User: The target is the omega subunit of DNA-directed RNA polymerase from Thermotoga petrophila: MEKMVKFNLRYDELLKKIPYKYAIPVVVAKRAEAIREYAKPFVITDDENPVSIAFMELSLNYIRIKNEEILKALIPKVK

The starting design is a 70-residue minibinder: SNVVGLSPEDAFAVELAELLKLAAILIKEGKSPDVIEAELRKRAVVPGNRRNLREIVKVAEGMKYLFVDQ

Folding the sequences together gives this model.
Amino acid sequence: MEKMVKFNLRYDELLKKIPYKYAIPVVVAKRAEAIREYAKPFVITDDENPVSIAFMELSLNYIRIKNEEILKALIPKVK
Amino acid sequence: SNVVGLSPEDAFAVELAELLKLAAILIKEGKSPDVIEAELRKRAVVPGNRRNLREIVKVAEGMKYLFVDQ
């Protein structure tokens, strides 16, 4: 009951902001790492999973990637 | 993993983010790419992620150059 995680991730809407298949998970993973180690979440939620929190932050425009050119270099080729 | 009940696209994205986070942790612990790939294979269930584990490790290695801010 408590801490049951269910969030309505709209990945299709996130792709409108960052139109690269791998880019959104990379941004989320980087932010989730910071939340796990030291950062205070920008959202108020009962969800404690750092990945879920980071997805919420990105979808609500609380965070952005600072150096997009490096992100594009990290994205692997996908057939 | 927490992908049960999600759309296929959402499941892919959530699992990929979890795998990248795990890979980043293992990189900080000094694990080799082959060891990291093996650990990711134990957890990956979404086919799109399972066939790209080597690339996921490479992306995780580069994440130290990324900055995310408000």

Where does it sit?

Reply: Its first helix lies along target Y22, P25 and A29, its third reaches target K30, and its tail pairs with the backbone of target R64 and K66. All structures and outcomes here are computed, not measured. Each round makes replacements in the incumbent, the best binder so far.

User: Binder G48, in helix 3, has no steady target contact. Describe the predicted consequence of G48E.

Reply: Improvement. The glutamate forms a salt bridge with target K21, which probably explains the gain. This variant becomes the incumbent.

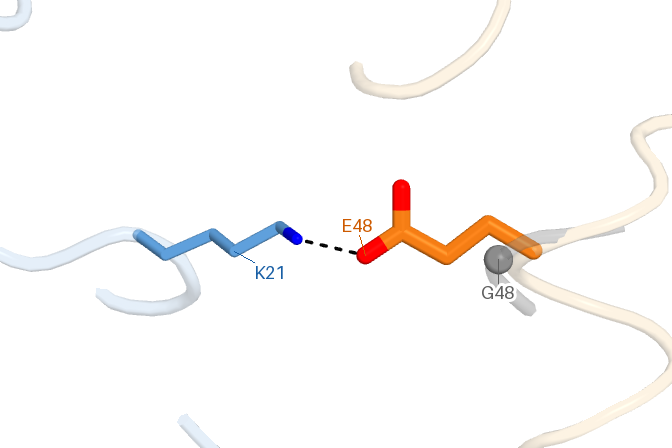
G48E beside target K21, with the old residue gray, the new one orange and target residues blue. Dashes in these pictures mark polar contacts in a single prediction; some don't hold up in repeat predictions, and the text doesn't count them.

User: Binder A13, in helix 1, rests against target Y11. Does A13V disrupt association?

Reply: No, predicted association is about the same, so alanine stays. Valine also reaches target P25 and F55, but contacts lost along the helix may offset that.

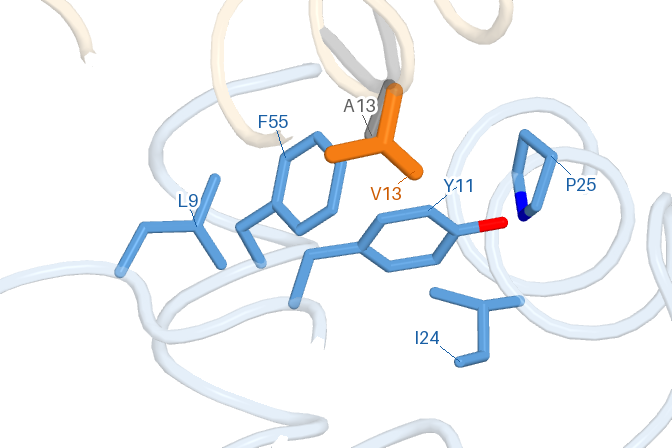
A13V with target Y11, P25 and F55.

User: Binder A17 nestles against target P25, V28 and F55, and binder E48 pairs with target K21. What would you expect A17W/E48D to do to binding?

Reply: Probably weaken it greatly. No reliable pose emerges. Tryptophan may overfill the alanine's niche, though the shorter aspartate could also contribute.

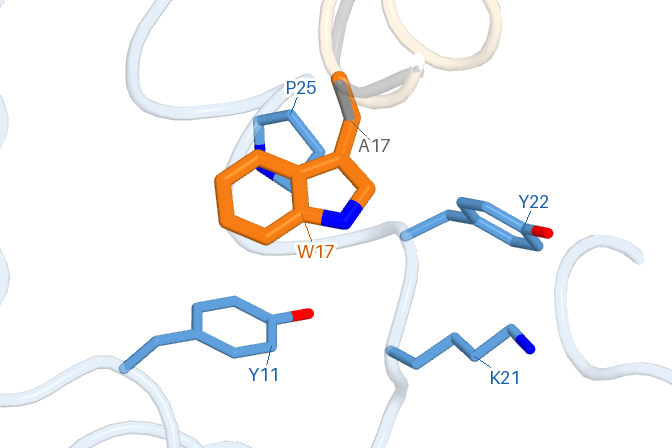
A17W with target Y11, Y22 and P25, the earlier binder overlaid on the new pose.

User: Binder K28 forms salt bridges with target E33 and E37, while binder M63 touches target A29 and K30. Is K28N/M63F predicted to bind better?

Reply: No, far worse. Asparagine only hydrogen-bonds to target E33, while phenylalanine adds target V26. Losing the charge pairs is a plausible cause, but neither replacement is isolated.

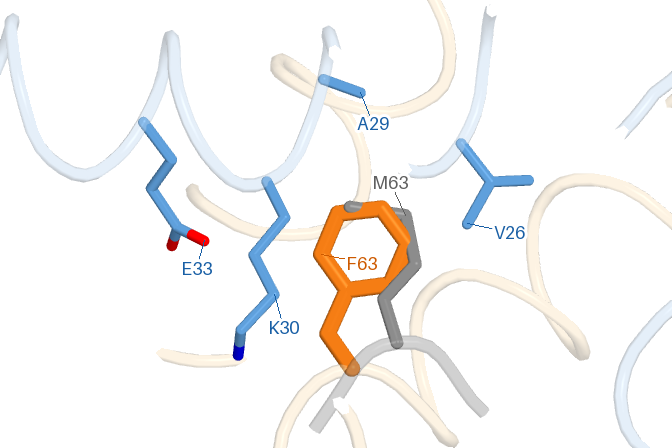
M63F with target V26, A29, K30 and E33.

User: The binder's last residue, Q70, lies against target F42. Identify the impact of Q70I.

Reply: Predicted binding strength decreases. Isoleucine still touches F42, but binder L66 and V68 each lose a contact. Branching near the backbone may unsettle the tail.

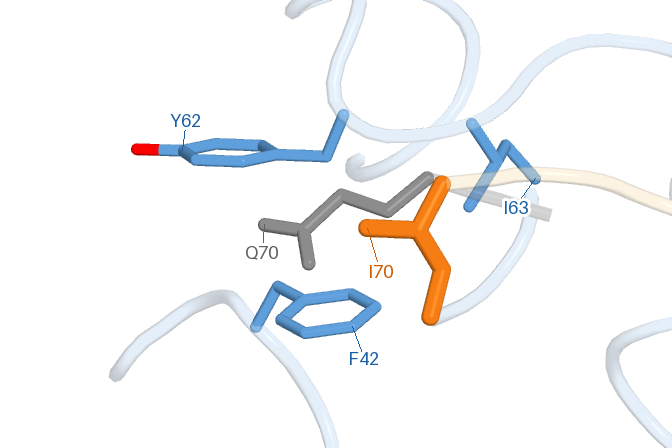
Q70I with target F42, Y62 and I63.

User: Binder E18 hydrogen-bonds to target N49 and touches V51; binder Y65 bonds through its backbone to target N67. Briefly, what is predicted for E18V/Y65Q?

Reply: A steep decline. The binder cannot be placed with confidence, so contacts cannot show which replacement is responsible.

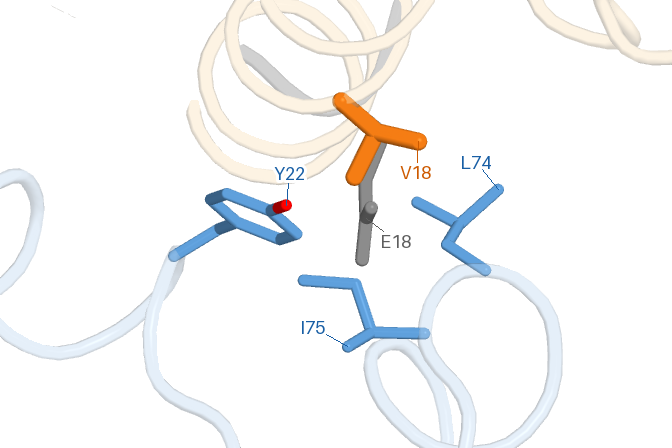
E18V with target Y22, L74 and I75, the earlier binder overlaid on the new pose.

User: In the tail, binder V68 touches target V27, K30 and I63, and binder D69 forms a salt bridge with target K66. Does V68L/D69E disrupt association?

Reply: No, modelled association hardly changes. Leucine trades target I63 for R31 and I65, and glutamate moves the bridge to target R64. These exchanges may cancel out, and the incumbent stands.

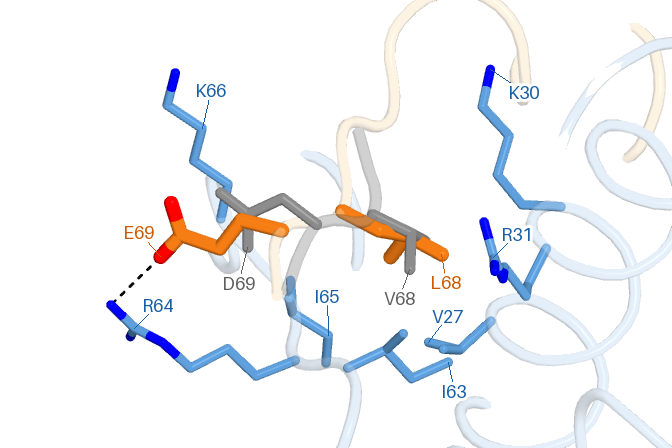
V68L/D69E with target V27, K30, R31, R64 and K66.

User: Binder V14 only grazes target L9, V51 and F55, as binder N52 does target Y22. What should V14I/N52Y do to binding?

Reply: Probably weaken it severely. There is no dependable pose to interpret, though these positions may lack room for larger side chains.

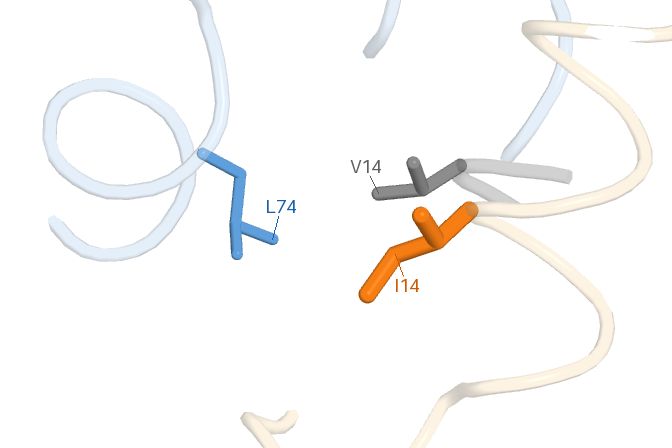
V14I with target L74, the earlier binder overlaid on the new pose.

User: Binder L66 sits among target I65, I70, L71 and L74, and binder F67 makes backbone bonds to target K66 and N67. Is L66F/F67L predicted to bind better?

Reply: No, comparably, so it is not kept. Phenylalanine exchanges target I65 and L74 for V26 and I75. Leucine preserves the backbone bonds, which apparently need no aromatic ring.

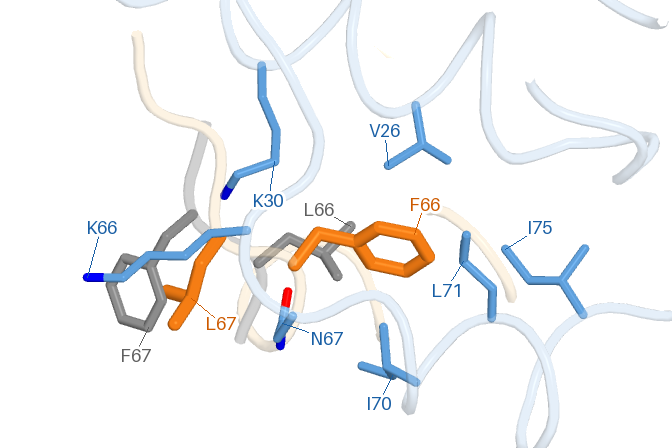
L66F/F67L with target V26, K66, N67, I70 and L71.

User: Back at binder Q70, against target F42, identify the impact of Q70M.

Reply: Predicted binding strength is essentially unaffected, and glutamine stays. Methionine adds contact with target Y62 and a backbone bond to R64. Being unbranched near the backbone, like glutamine, it may fit more easily than isoleucine.

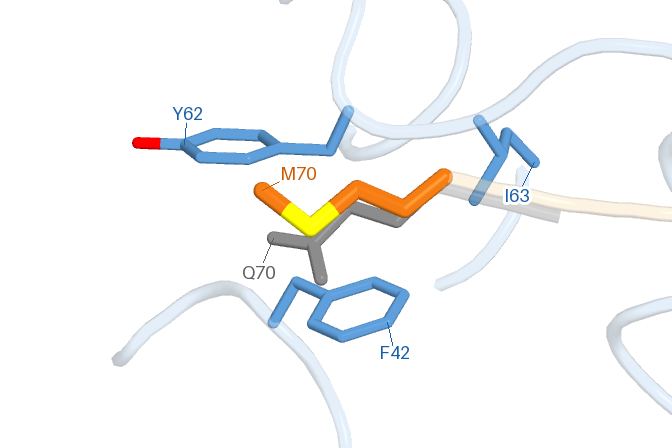
Q70M with target F42, Y62 and I63.

User: Binder E18 meets target N49 and V51. What is the predicted effect of E18Q?

Reply: Negligible. Glutamine keeps the V51 contact but loses the N49 hydrogen bond, suggesting that bond contributes little. The incumbent is unchanged.

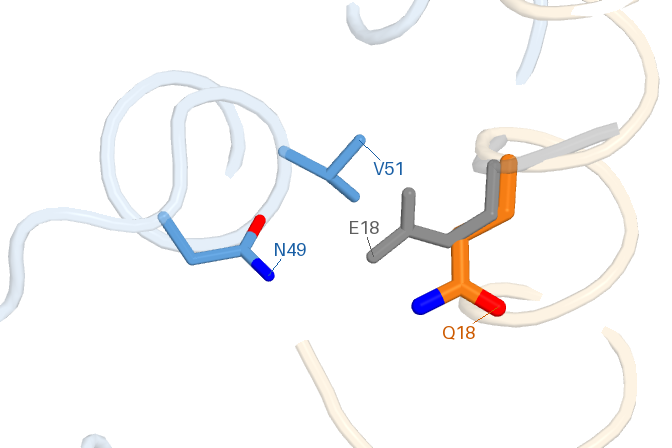
E18Q with target N49 and V51.

User: Binder D10 touches target L9 and bonds to the backbone of target Y11; binder L66 occupies the hydrophobic patch around target I70. Does D10E/L66F disrupt association?

Reply: Yes, predicted association suffers. Glutamate touches Y11 without that bond, and phenylalanine gains target V26 and N67 but leaves L71. Binder Y65 also loses its backbone bond. The missing hydrogen bonds may contribute.

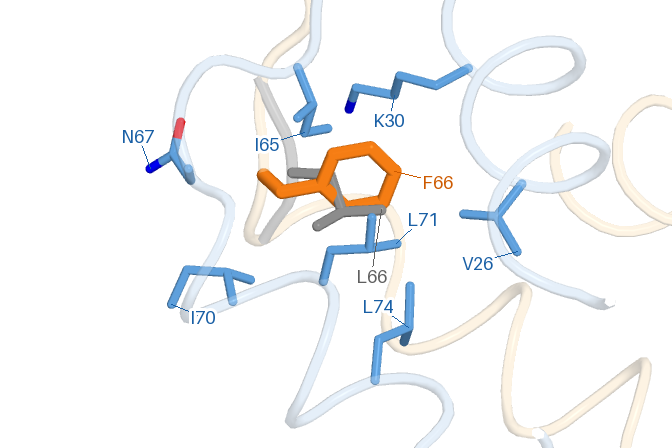
L66F with target V26, N67, I70 and L74.

User: Binder Y65 bonds to target N67, and binder D69 to target R64 and K66. What do you expect Y65F/D69Q to do to binding?

Reply: Probably weaken it. The backbone bonds survive, but the salt bridge to K66 disappears. Either that loss or the missing tyrosine hydroxyl could matter.

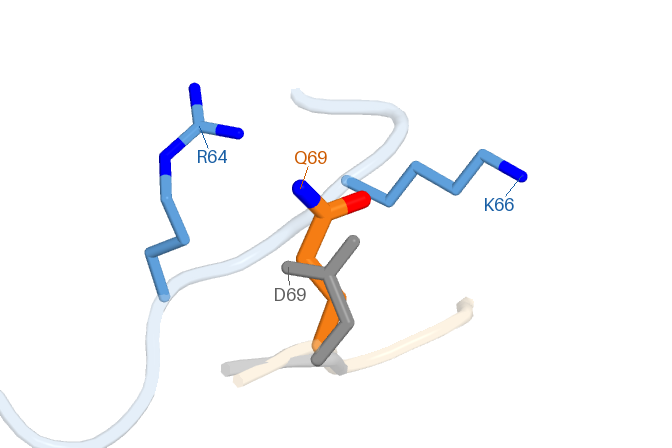
D69Q with target R64 and K66.

User: In helix 1, binder A13 touches target Y11, and binder I25 leans on target R36. Is A13M/I25R predicted to bind better?

Reply: No, much worse. Methionine adds target F55, while arginine puts a positive charge beside R36. Repulsion is a likely cause, although methionine's bulk may share the blame.

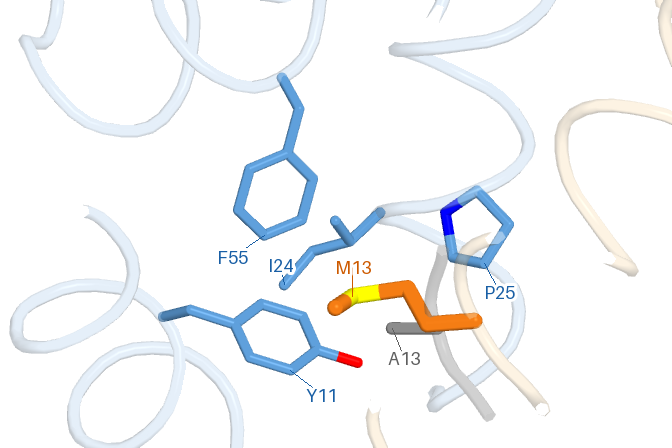
A13M with target Y11, P25 and F55.

User: Binder D10 contacts target L9 and Y11, and binder K21 lies against target A32. Identify the impact of D10E/K21L.

Reply: Predicted binding strength increases, and both replacements enter the incumbent. Glutamate again trades the Y11 hydrogen bond for packing, while leucine covers target A32 and E33. Leucine probably suits the nonpolar alanine better than lysine does, though its share of the gain is unknown.

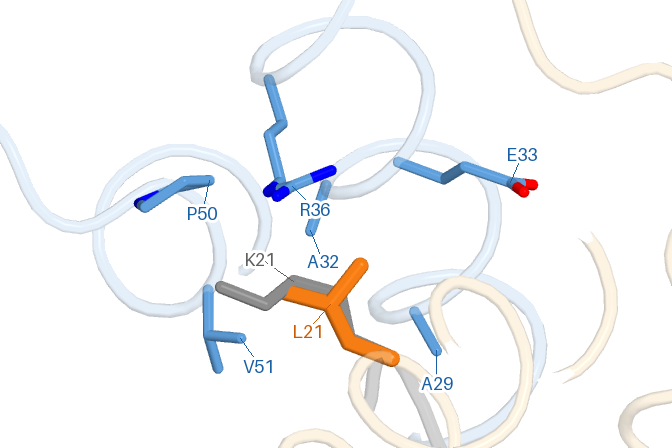
K21L with target A29, A32, E33 and V51.

User: Binder L66 touches target K30 and the patch around I70; binder D69 pairs with target K66. What is predicted for L66F/D69E?

Reply: Decline. Phenylalanine loses packing against target K30 and I65, glutamate's bridge shifts to target R64, and the backbone bonds to target N67 vanish. Together, the larger residues may displace the tail.

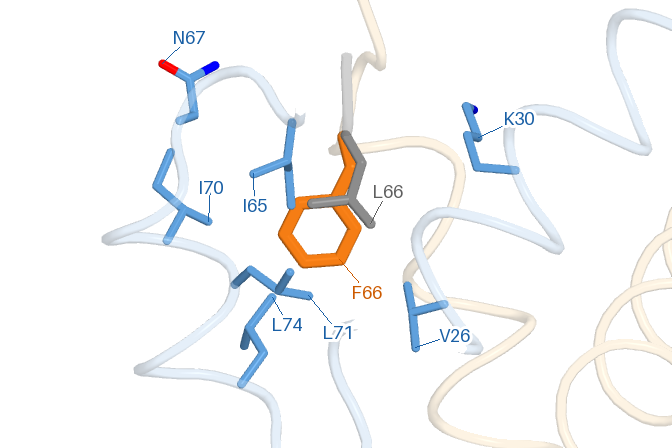
L66F with target K30, I65, I70 and L71.

User: Binder E9 touches target Y11, and binder F67 runs along target K66 and N67. Does E9D/F67E disrupt association?

Reply: No, computed association is similar, and neither is kept. Aspartate still touches Y11, and glutamate retains the backbone bonds while adding a salt bridge to K66. The cost of shedding water may offset that bridge.

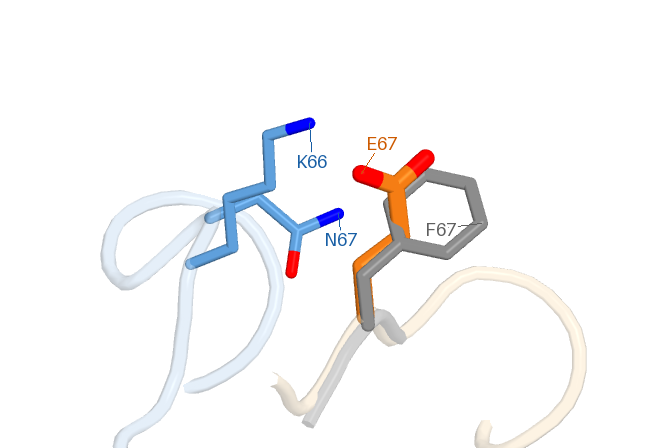
F67E with target K66 and N67.

User: Binder V59, in helix 3, touches target V26; binder D69 pairs with target R64 by backbone and K66 by charge. What should V59I/D69G do to binding?

Reply: Probably strengthen it, making this the incumbent. Isoleucine stays on V26, glycine keeps only the R64 bond, and binder L66 regains a backbone bond to target K30. Fuller packing or a more flexible tail may outweigh the lost salt bridge.

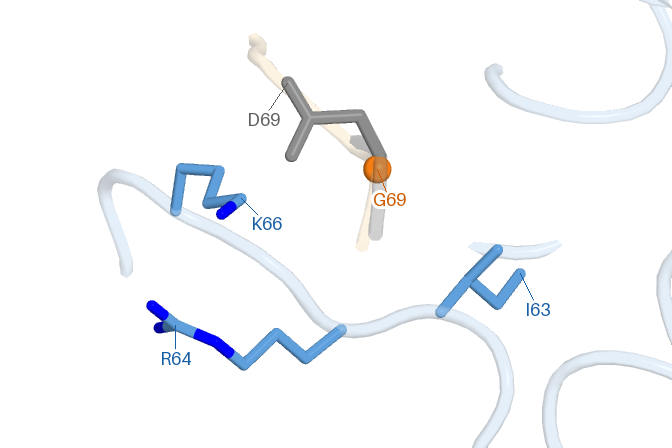
D69G with target I63, R64 and K66.

User: Binder I25 rests on target R36, and binder V68 on target V27, K30, I63 and I65. Is I25Y/V68M predicted to bind better?

Reply: No, about equally, so the incumbent holds. Tyrosine only brushes R36, while methionine adds target R64, perhaps balancing the loss.

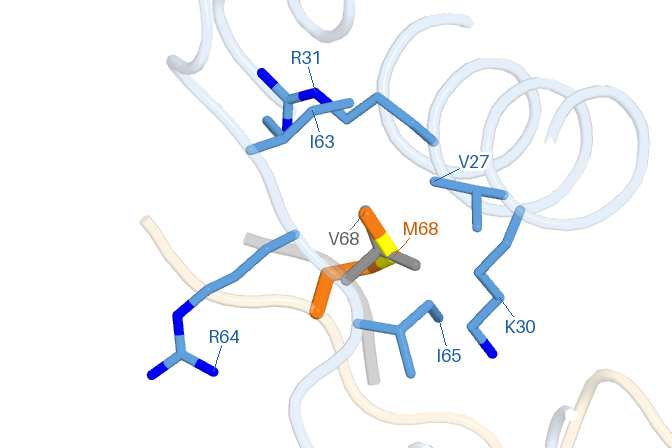
V68M with target V27, K30, I63 and R64.

User: Which design is best overall?

Reply: The one carrying D10E/K21L/G48E/V59I/D69G, predicted to bind far better than the start, with a confidently modelled interface: SNVVGLSPEEAFAVELAELLLLAAILIKEGKSPDVIEAELRKRAVVPENRRNLREIVKIAEGMKYLFVGQ

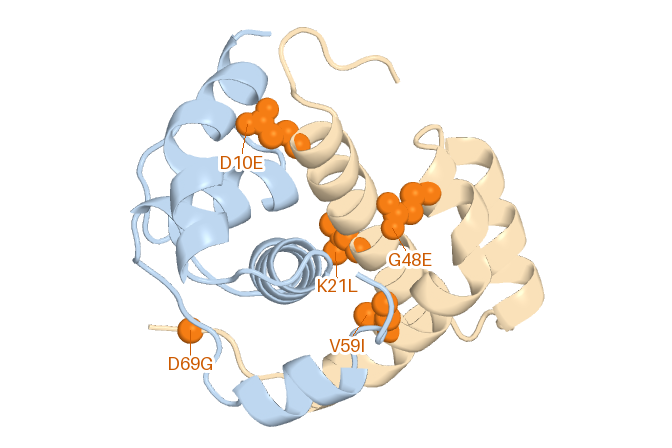
The final complex, with the target pale blue, the binder pale orange and side chains that differ from the start as orange spheres.

User: What does this target want from a binder?

Reply: The predictions favor a nonpolar face, with binder L16, A17, L20, L21, I59 and M63 covering the target helix from Y22 to E33. Small residues suit binder positions 13 and 17. Around that face, they favor complementary charges: binder E48 for target K21, and binder K28 for target E33 and E37.

In the tail, they favor backbone pairing with target R64 and K66, supported by leucine at binder position 66 and a nonpolar residue at 68. The side chains at 67 and 69 can vary more.

They disfavor isoleucine at binder position 70. Paired replacements also suggest, less certainly, avoiding added bulk at 13, 14, 17 and 52, positive charge at 25, loss of the lysine at 28, phenylalanine at 66, and replacing the tyrosine at 65.